Designing a nanobody against RsbW

The target was the serine-protein kinase RsbW from a Chlamydiota bacterium: MTSSTRSFPTDLSILPHILSWVRKQVEDTPLDFSDKMRIELALEEAVVNMIQHGTAKKFTLICRHKPNREIEFELSDQGDSFNPLTHPERQNKDLPIEEIEVGGVGLPLMKKCMDALFYRREGEKNILTMVKNI

The starting nanobody, numbered sequentially along its chain, was: QVQLQESGGGLVQAGGSLRLSCAASGSIEGVRGAGWYRQAPGKEREQVAGIFSDDSKDYADSVKGRFTISRDNDTVYLQMNSLKPEDTAVYYCAAIVFLRGGGPYIFEYWGQGTQVTVSS

In silico complex, binder last:
């Protein structure tokens, strides 16, 4: 098992750097290109969601690679309690264009891209765990 | 709707080279990556190479050092060098599109495939 950790400010302008770090973690896995891209998209949505709905000024990503089993990302912050897995998505209305979803990345995308998602509040930390089987 | 079309396949002797092209029916926003897959008769489809929107690249171990993926605007290429009989397959291009407007959607688009045959 290997583990990598990096902290980032809660600032959308650094999203490309966050995603570059994520891609480096999956680079040496046996996952195919599509699965690697799906992990990156799930992490992008989790980070954007935390920045838009959370109160922390920084957060930490931990990647744990368990060879032949899984790759796990853990996103943690010390902001106010916020569970992204139970936060309701914005709702489409019945009208075509005026009713499109605005903002908000939903739990459906993260579930589509990852094999397991867990949230916990530990002391003053929000911790979201995202798992992809290998 | 976006349609992908492969070209550049054909018959080539072992050790030879081919260049595959994949063109989309137009420019689209939200392409996060594109890639090449192949399927030999009686086998499962497998990844060959992928290219991300920032031009970083990923290759199957079986083609590293022999194949090169690249992109020029709306066209994705696969340069195949030092071809072997085991590279014989139908090659498919695919694109992954992520759209945030109107909801977060992932779409996969596939071409119809081009035959590559490598004779010994």
């Amino acid at each position: 098992m290997t583990s990598s950790t990096r902290s980032f400010p809660t600032d959308l302008s650094i999203l490309p750097h966050i995603l570059s770090w994520v891609r480096k973690q999956v680079e040496d896995t046996p996952l195919d290109f599509s699965d690697k891209m799906r992990i990156e998209l799930a992490l992008e949505e989790a980070v954007v969601n935390m920045i838009q709905h959370g109160t922390a000024k920084k957060f930490t990503l931990i990647c744990r690679h368990k060879p032949n089993r899984e790759i796990e990302f853990e996103l943690s912050d010390q902001g106010d309690s916020f569970n992204p897995l139970t936060h309701p998505e914005r709702q489409n209305k019945d009208l075509p264009i005026e009713e499109i979803e605005v903002g908000g990345v939903g739990l459906p995308l993260m579930k589509k891209c990852m094999d397991a998602l867990f949230y916990r509040r530990e002391g003053e930390k929000n911790i979201l765990t995202m798992v992809k089987n290998i | 709707q976006v349609q992908l079309q492969e070209s550049g396949g054909g018959l080539v002797q072992a050790g030879g080279s081919l260049r595959l092209s994949c063109a989309a029916s137009g420019s689209i926003e939200g392409v996060r990556g594109a890639g090449w897959y192949r399927q030999a008769p009686g086998k499962e489809r497998e990844q060959v190479a992928g290219i991300f929107s920032d031009d970083s690249k990923d290759y199957a171990d079986s083609v590293k050092g022999r194949f090169t993926i690249s992109r020029d605007n709306d066209t994705v290429y696969l340069q195949m060098n030092s071809l072997k009989p085991e590279d014989t397959a139908v090659y498919y291009c695919a694109a992954i599109v992520f759209l945030r407007g109107g909801g977060p959607y992932i779409f996969e688009y596939w071409g119809q495939g081009t035959q590559v045959t490598v004779s010994s």

Every structure and every judgment about binding here comes from computational prediction, not from measurement.

Design 1. The substitutions D58G and I96Y were made together in the starting nanobody. D58, in CDR2, had formed a salt bridge with the target's K36, and I96, in CDR3, had rested against the target's F33, S34 and M37. The pair was predicted to be very harmful, and no reliable binding mode emerged. Losing the charge pair or crowding the surface with a tyrosine could each have been responsible.

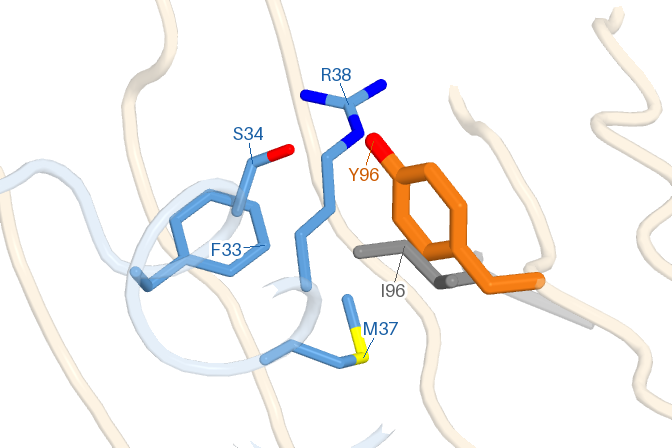
I96Y is shown near the target's F33, S34, M37 and R38, with the old side chain gray, the new one orange and target residues blue. Here and below, any dashes link polar atoms that lie close in one sampled model; the discussion ignores those that don't recur across predictions.

Design 2. P104H and E108N both altered CDR3 of the starting nanobody. P104 had only grazed the target's V105, G106 and L109, while E108 had hydrogen-bonded to its S34 and paired with its R38. The prediction was that the changes were harmful, and the complex could not be placed with confidence. Asparagine cannot form a salt bridge, and removing a proline may loosen a loop, but the two effects could not be separated.

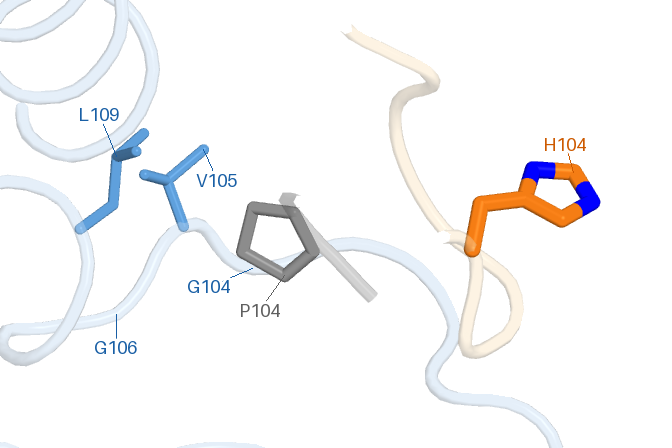
P104H is laid onto the earlier design's pose, beside the target's G104, V105, G106 and L109.

Design 3. R32G and G35S in CDR1 were combined with G50L in CDR2. R32 had lain against the target's M37 and L41 and formed a salt bridge with its E44, and both glycines had brushed its F33. Together the substitutions were predicted to be severely harmful. With no dependable pose, I could only suspect lost arginine contacts or too little room near the target's F33.

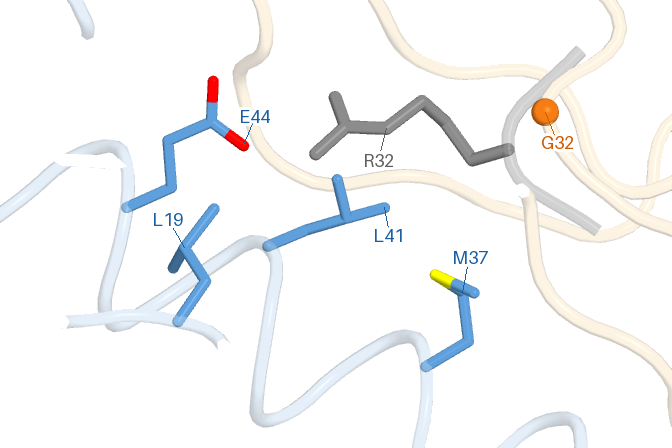
R32G is laid onto the earlier design's pose, with the target's L19, M37, L41 and E44.

Design 4. G103L placed a side chain on a CDR3 glycine that had made only glancing contact with the target's E101. It was predicted to be helpful, and this became the best design so far. The leucine held no consistent contact with the target, so the contacts did not explain the gain. Replacing glycine may have restricted the loop's flexibility.

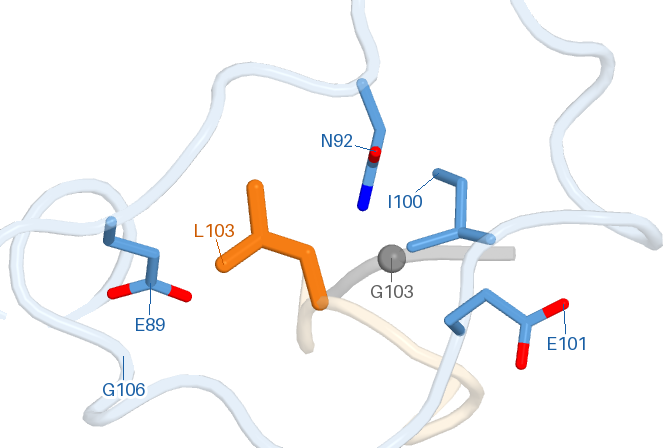
G103L is shown with the target's E89, N92, I100, E101 and G106.

Design 5. F52Y added a hydroxyl to a CDR2 ring that sat against the target's R23, F33 and M37. The substitution was predicted to be harmless but no improvement, and it was not kept. Tyrosine touched the same residues, suggesting that the ring did the work and the hydroxyl added little.

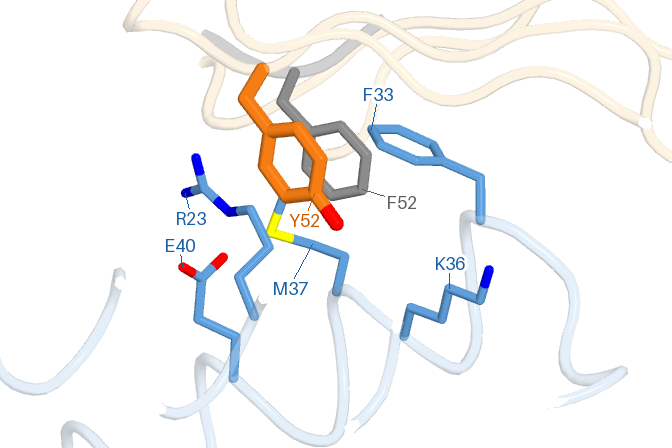
F52Y is shown among the target's R23, F33, K36, M37 and E40.

Design 6. S56F replaced a CDR2 serine that had hydrogen-bonded to the target's R23. This change was predicted to be helpful and joined L103 in the best design so far. The phenylalanine lay against R23, while the binder's Y37 gained a hydrogen bond to the target's D32 and the binder's F52 reached the target's E40. An aromatic face can suit arginine's flat charged group and long stem, which may have outweighed an exposed hydrogen bond.

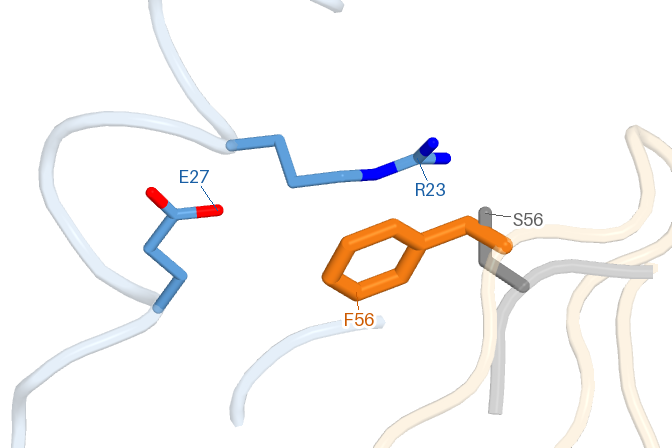
S56F is shown beside the target's R23 and E27.

Design 7. R32Q removed the charge from a CDR1 residue that touched the target's L41 and paired with its E44. The predicted effect was neutral, and the arginine stayed. Glutamine kept the L41 contact without the salt bridge, so that charge pair probably contributed little.

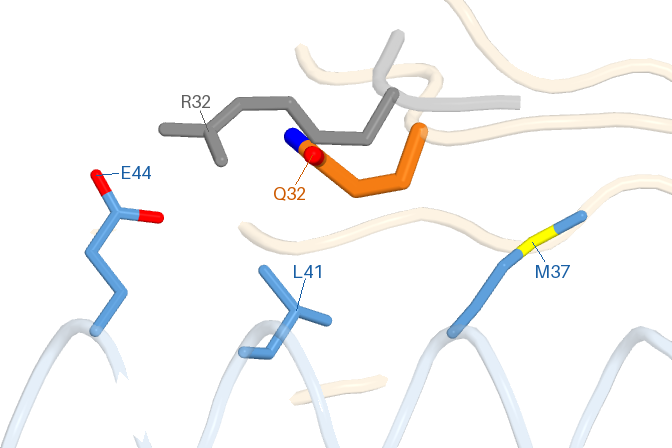
R32Q is shown with the target's M37, L41 and E44.

Design 8. F52Y was combined with G102R and I106L in CDR3. F52 had contacted the target's R23, M37 and E40, G102 had no consistent partner, and I106 had nestled among the target's R38, L41, L109 and C113. The combination was predicted to be harmful and was dropped. Y52 touched the target's F33 instead of E40, and R102 only skimmed its V102. L106 lost L41 and C113 but made a backbone hydrogen bond to the target's K112. The binder's Y37 also left the target's D32 and F33 for the backbone of S34. The interface seemed to have shifted, though no single substitution could be blamed.

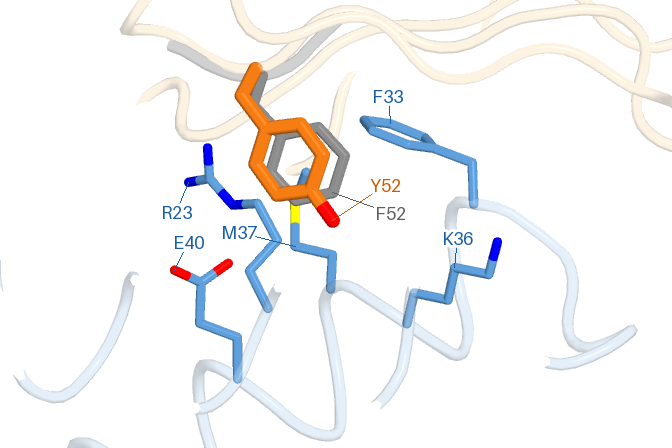
F52Y is shown with the target's R23, F33, K36, M37 and E40.

Design 9. G50T put a small branched side chain on the CDR2 glycine that lightly touched the target's F33. It was predicted to be very harmful, leaving no trustworthy pose. Because it was the only change, it suggested that even threonine was too large for the space beside that ring.

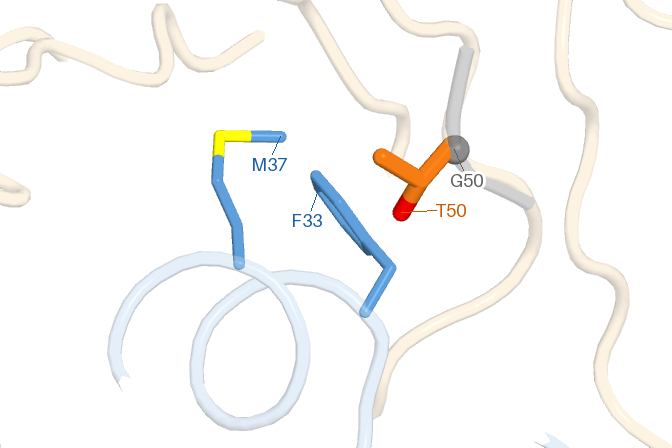
G50T is laid onto the earlier design's pose, next to the target's F33 and M37.

Design 10. G33L enlarged a CDR1 glycine that had just reached the target's M37. The substitution was predicted to be harmful and was not retained. Leucine did contact the target's F33, S34 and M37, and the binder's Y105 reached the target's V105. However, the binder's Y37 lost the target's D32 and F33, and its F52 lost E40. The leucine apparently made its contacts at the expense of its neighbors.

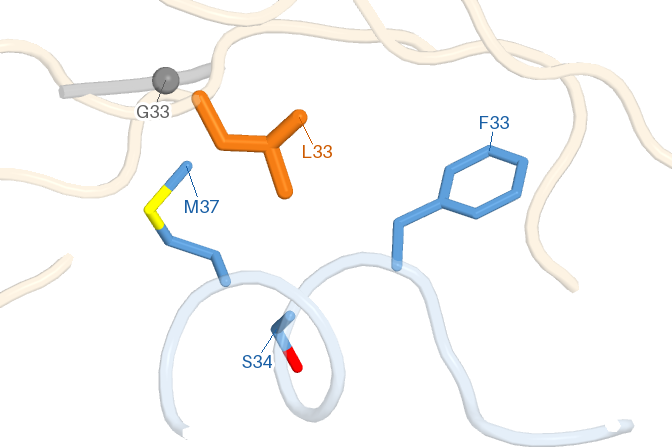
G33L is shown against the target's F33, S34 and M37.

Design 11. D54G removed the CDR2 carboxylate that formed a salt bridge with the target's R23. The models predicted this to be harmful, so the aspartate remained. Glycine had no lasting contact, and new contacts from the binder's F52 to the target's K36 and from F56 to its E27 did not compensate. R23 seemed to favor an acidic partner as well as the neighboring rings.

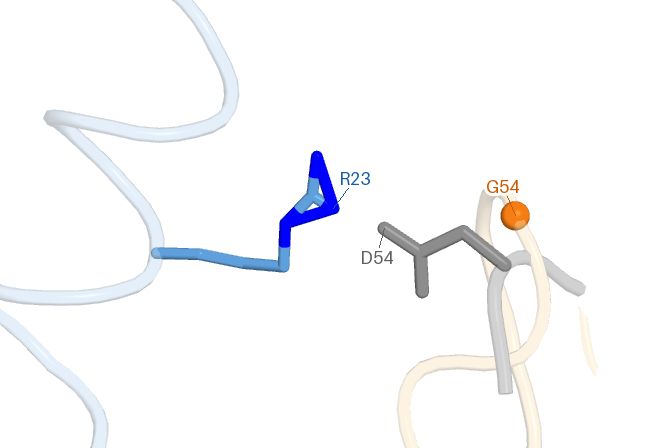
D54G is shown with the target's R23.

Design 12. G50F placed an aromatic ring at the CDR2 glycine lying just against the target's F33. The predicted effect was severely harmful, again without a credible pose. Leucine, threonine and phenylalanine had now all appeared here in designs that fared very poorly, the latter two on their own. Lack of room was the simplest explanation, though a structural need for glycine was also possible.

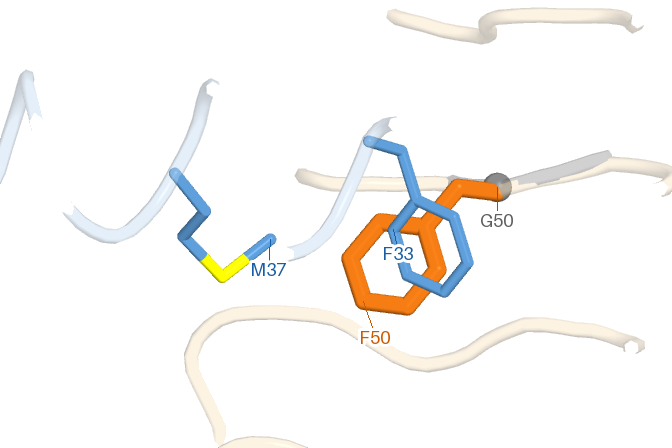
G50F is laid onto the earlier design's pose, near the target's F33 and M37.

Design 13. G102R and P104V changed CDR3, where G102 had no regular partner and P104 now rested on the target's E45. The two were predicted to be harmful together and were set aside. R102 found no stable contact, and V104 touched the target's L109 instead of E45. Both designs that replaced P104 had fared worse, hinting that proline shaped the loop, but neither tested it alone.

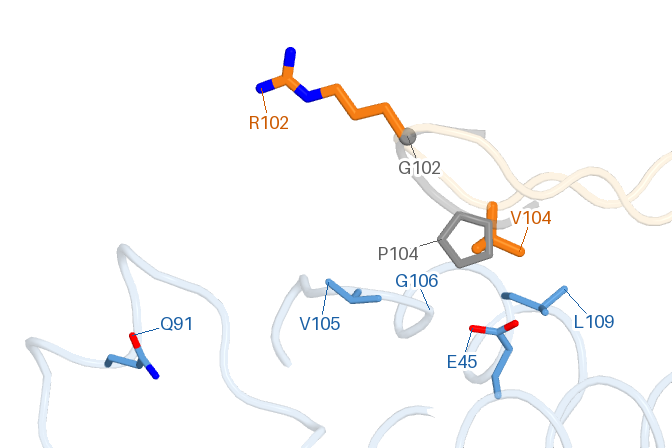
P104V and G102R are shown with the target's E45, Q91, V105, G106 and L109.

Design 14. I96L, F98L and E108D were conservative CDR3 substitutions. I96 had contacted the target's S34 and M37, F98 had covered its L41 and L109, and E108 had hydrogen-bonded to its S34 and paired with its R38. The set was predicted to be helpful, and all three entered the best design so far. Each new residue kept those partners, and L96 also reached R38. The binder's R32 lost its salt bridge to the target's E44, and its I106 lost L41. Similar chemistry in different shapes may have seated the loop better, but no one substitution could take the credit.

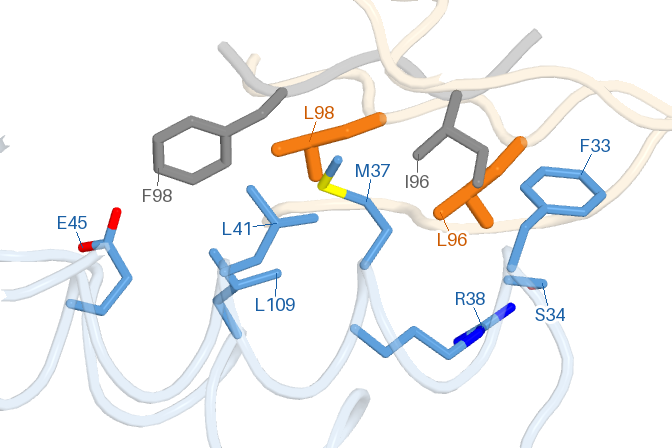
I96L and F98L are shown with the target's F33, S34, M37, R38, L41, E45 and L109.

Design 15. G33V in CDR1 was paired with G102R in CDR3. The glycines had made faint contact with the target's F33 and V105, respectively. This pairing was predicted to be helpful, and both were carried into the best design so far. V33 settled against the target's F33 and M37, while R102 had no persistent contact. Valine may have filled a space that leucine overfilled in design 10. However, it was never tested alone, and the nearby CDR3 residues had changed in the meantime.

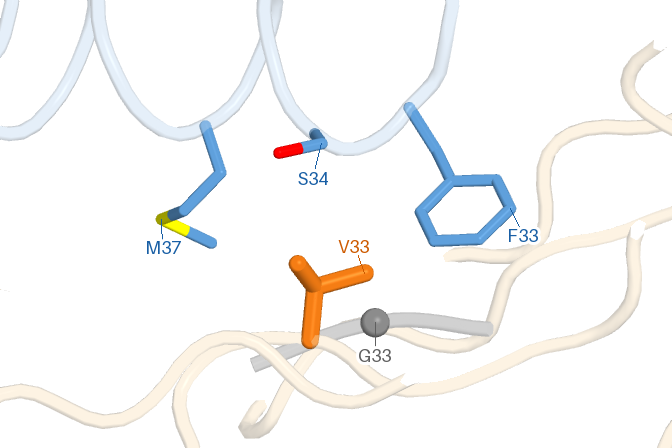
G33V is shown beside the target's F33, S34 and M37.

Design 16. R32Y, F56L and R100D altered one residue in each CDR. R32 had lain on the target's M37 and L41, F56 had rested on its R23, and R100 had grazed its E45, E101, V102 and G103. The combination was predicted to be very harmful, with no convincing pose. An aspartate near the target's glutamates could have been repelled, but the bulkier residue at binder position 32 or the lost ring at 56 might also have mattered.

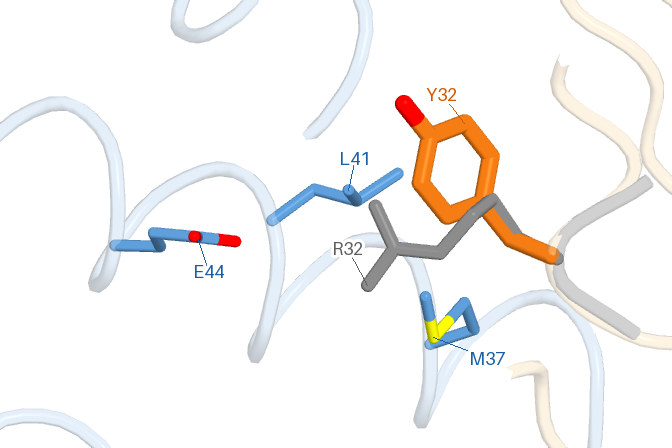
R32Y is shown with the target's M37, L41 and E44.

Design 17. I106L changed the branching of a CDR3 side chain that touched the target's L109 and K112. It was predicted to be harmless, with no real gain, and isoleucine was retained. Leucine kept L109 and exchanged K112 for the target's R38, so either hydrophobic shape seemed to fit.

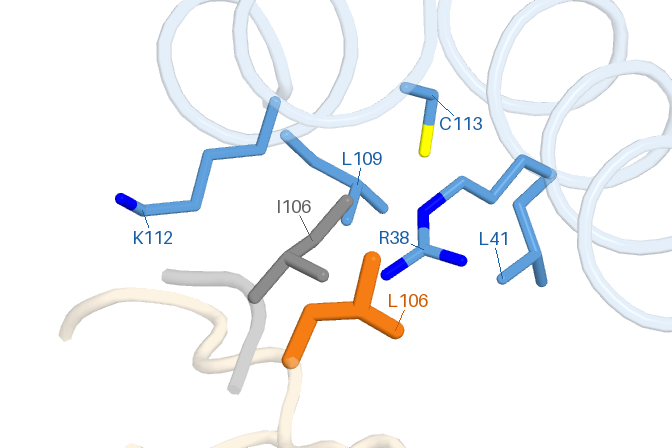
I106L is shown among the target's R38, L41, L109, K112 and C113.

The best design overall was design 15, which carried G33V, S56F, I96L, F98L, G102R, G103L and E108D. It was predicted to bind far better than the starting nanobody, with a confidently modelled interface. Its sequence was: QVQLQESGGGLVQAGGSLRLSCAASGSIEGVRVAGWYRQAPGKEREQVAGIFSDDFKDYADSVKGRFTISRDNDTVYLQMNSLKPEDTAVYYCAALVLLRGRLPYIFDYWGQGTQVTVSS

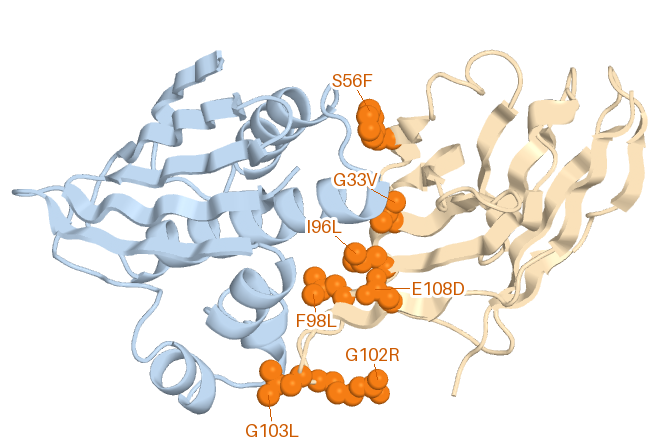
The final complex is shown with the target pale blue, the binder pale orange and the side chains that differ from the start as orange spheres.

The predictions favored a binder that covered two largely helical, hydrophobic areas of RsbW. Around the target's F33, M37 and L41, they favored an aromatic ring at binder position 52, compact aliphatic residues such as V33 and L96, and a long side chain at 32 that did not need a charge. The binder's framework residues Y37 and Q47 added packing and hydrogen bonds at the target's D32 and F33. The target's P108 and L109 were covered by the binder's hydrophobic L98, L103, Y105 and I106.

Around these areas, the favored designs met the target's basic residues with acids: binder D54 with R23, D58 with K36, and D108 with R38. Only the first was tested alone. The target's R23 also favored an aromatic neighbor at binder position 56, whereas the salt bridge to its E44 appeared dispensable.

The predictions argued most strongly against replacing the binder's G50, and also against leucine at 33 and the loss of D54. On weaker evidence, from combined substitutions, they discouraged tyrosine at binder position 96, an acid at 100 and replacing P104.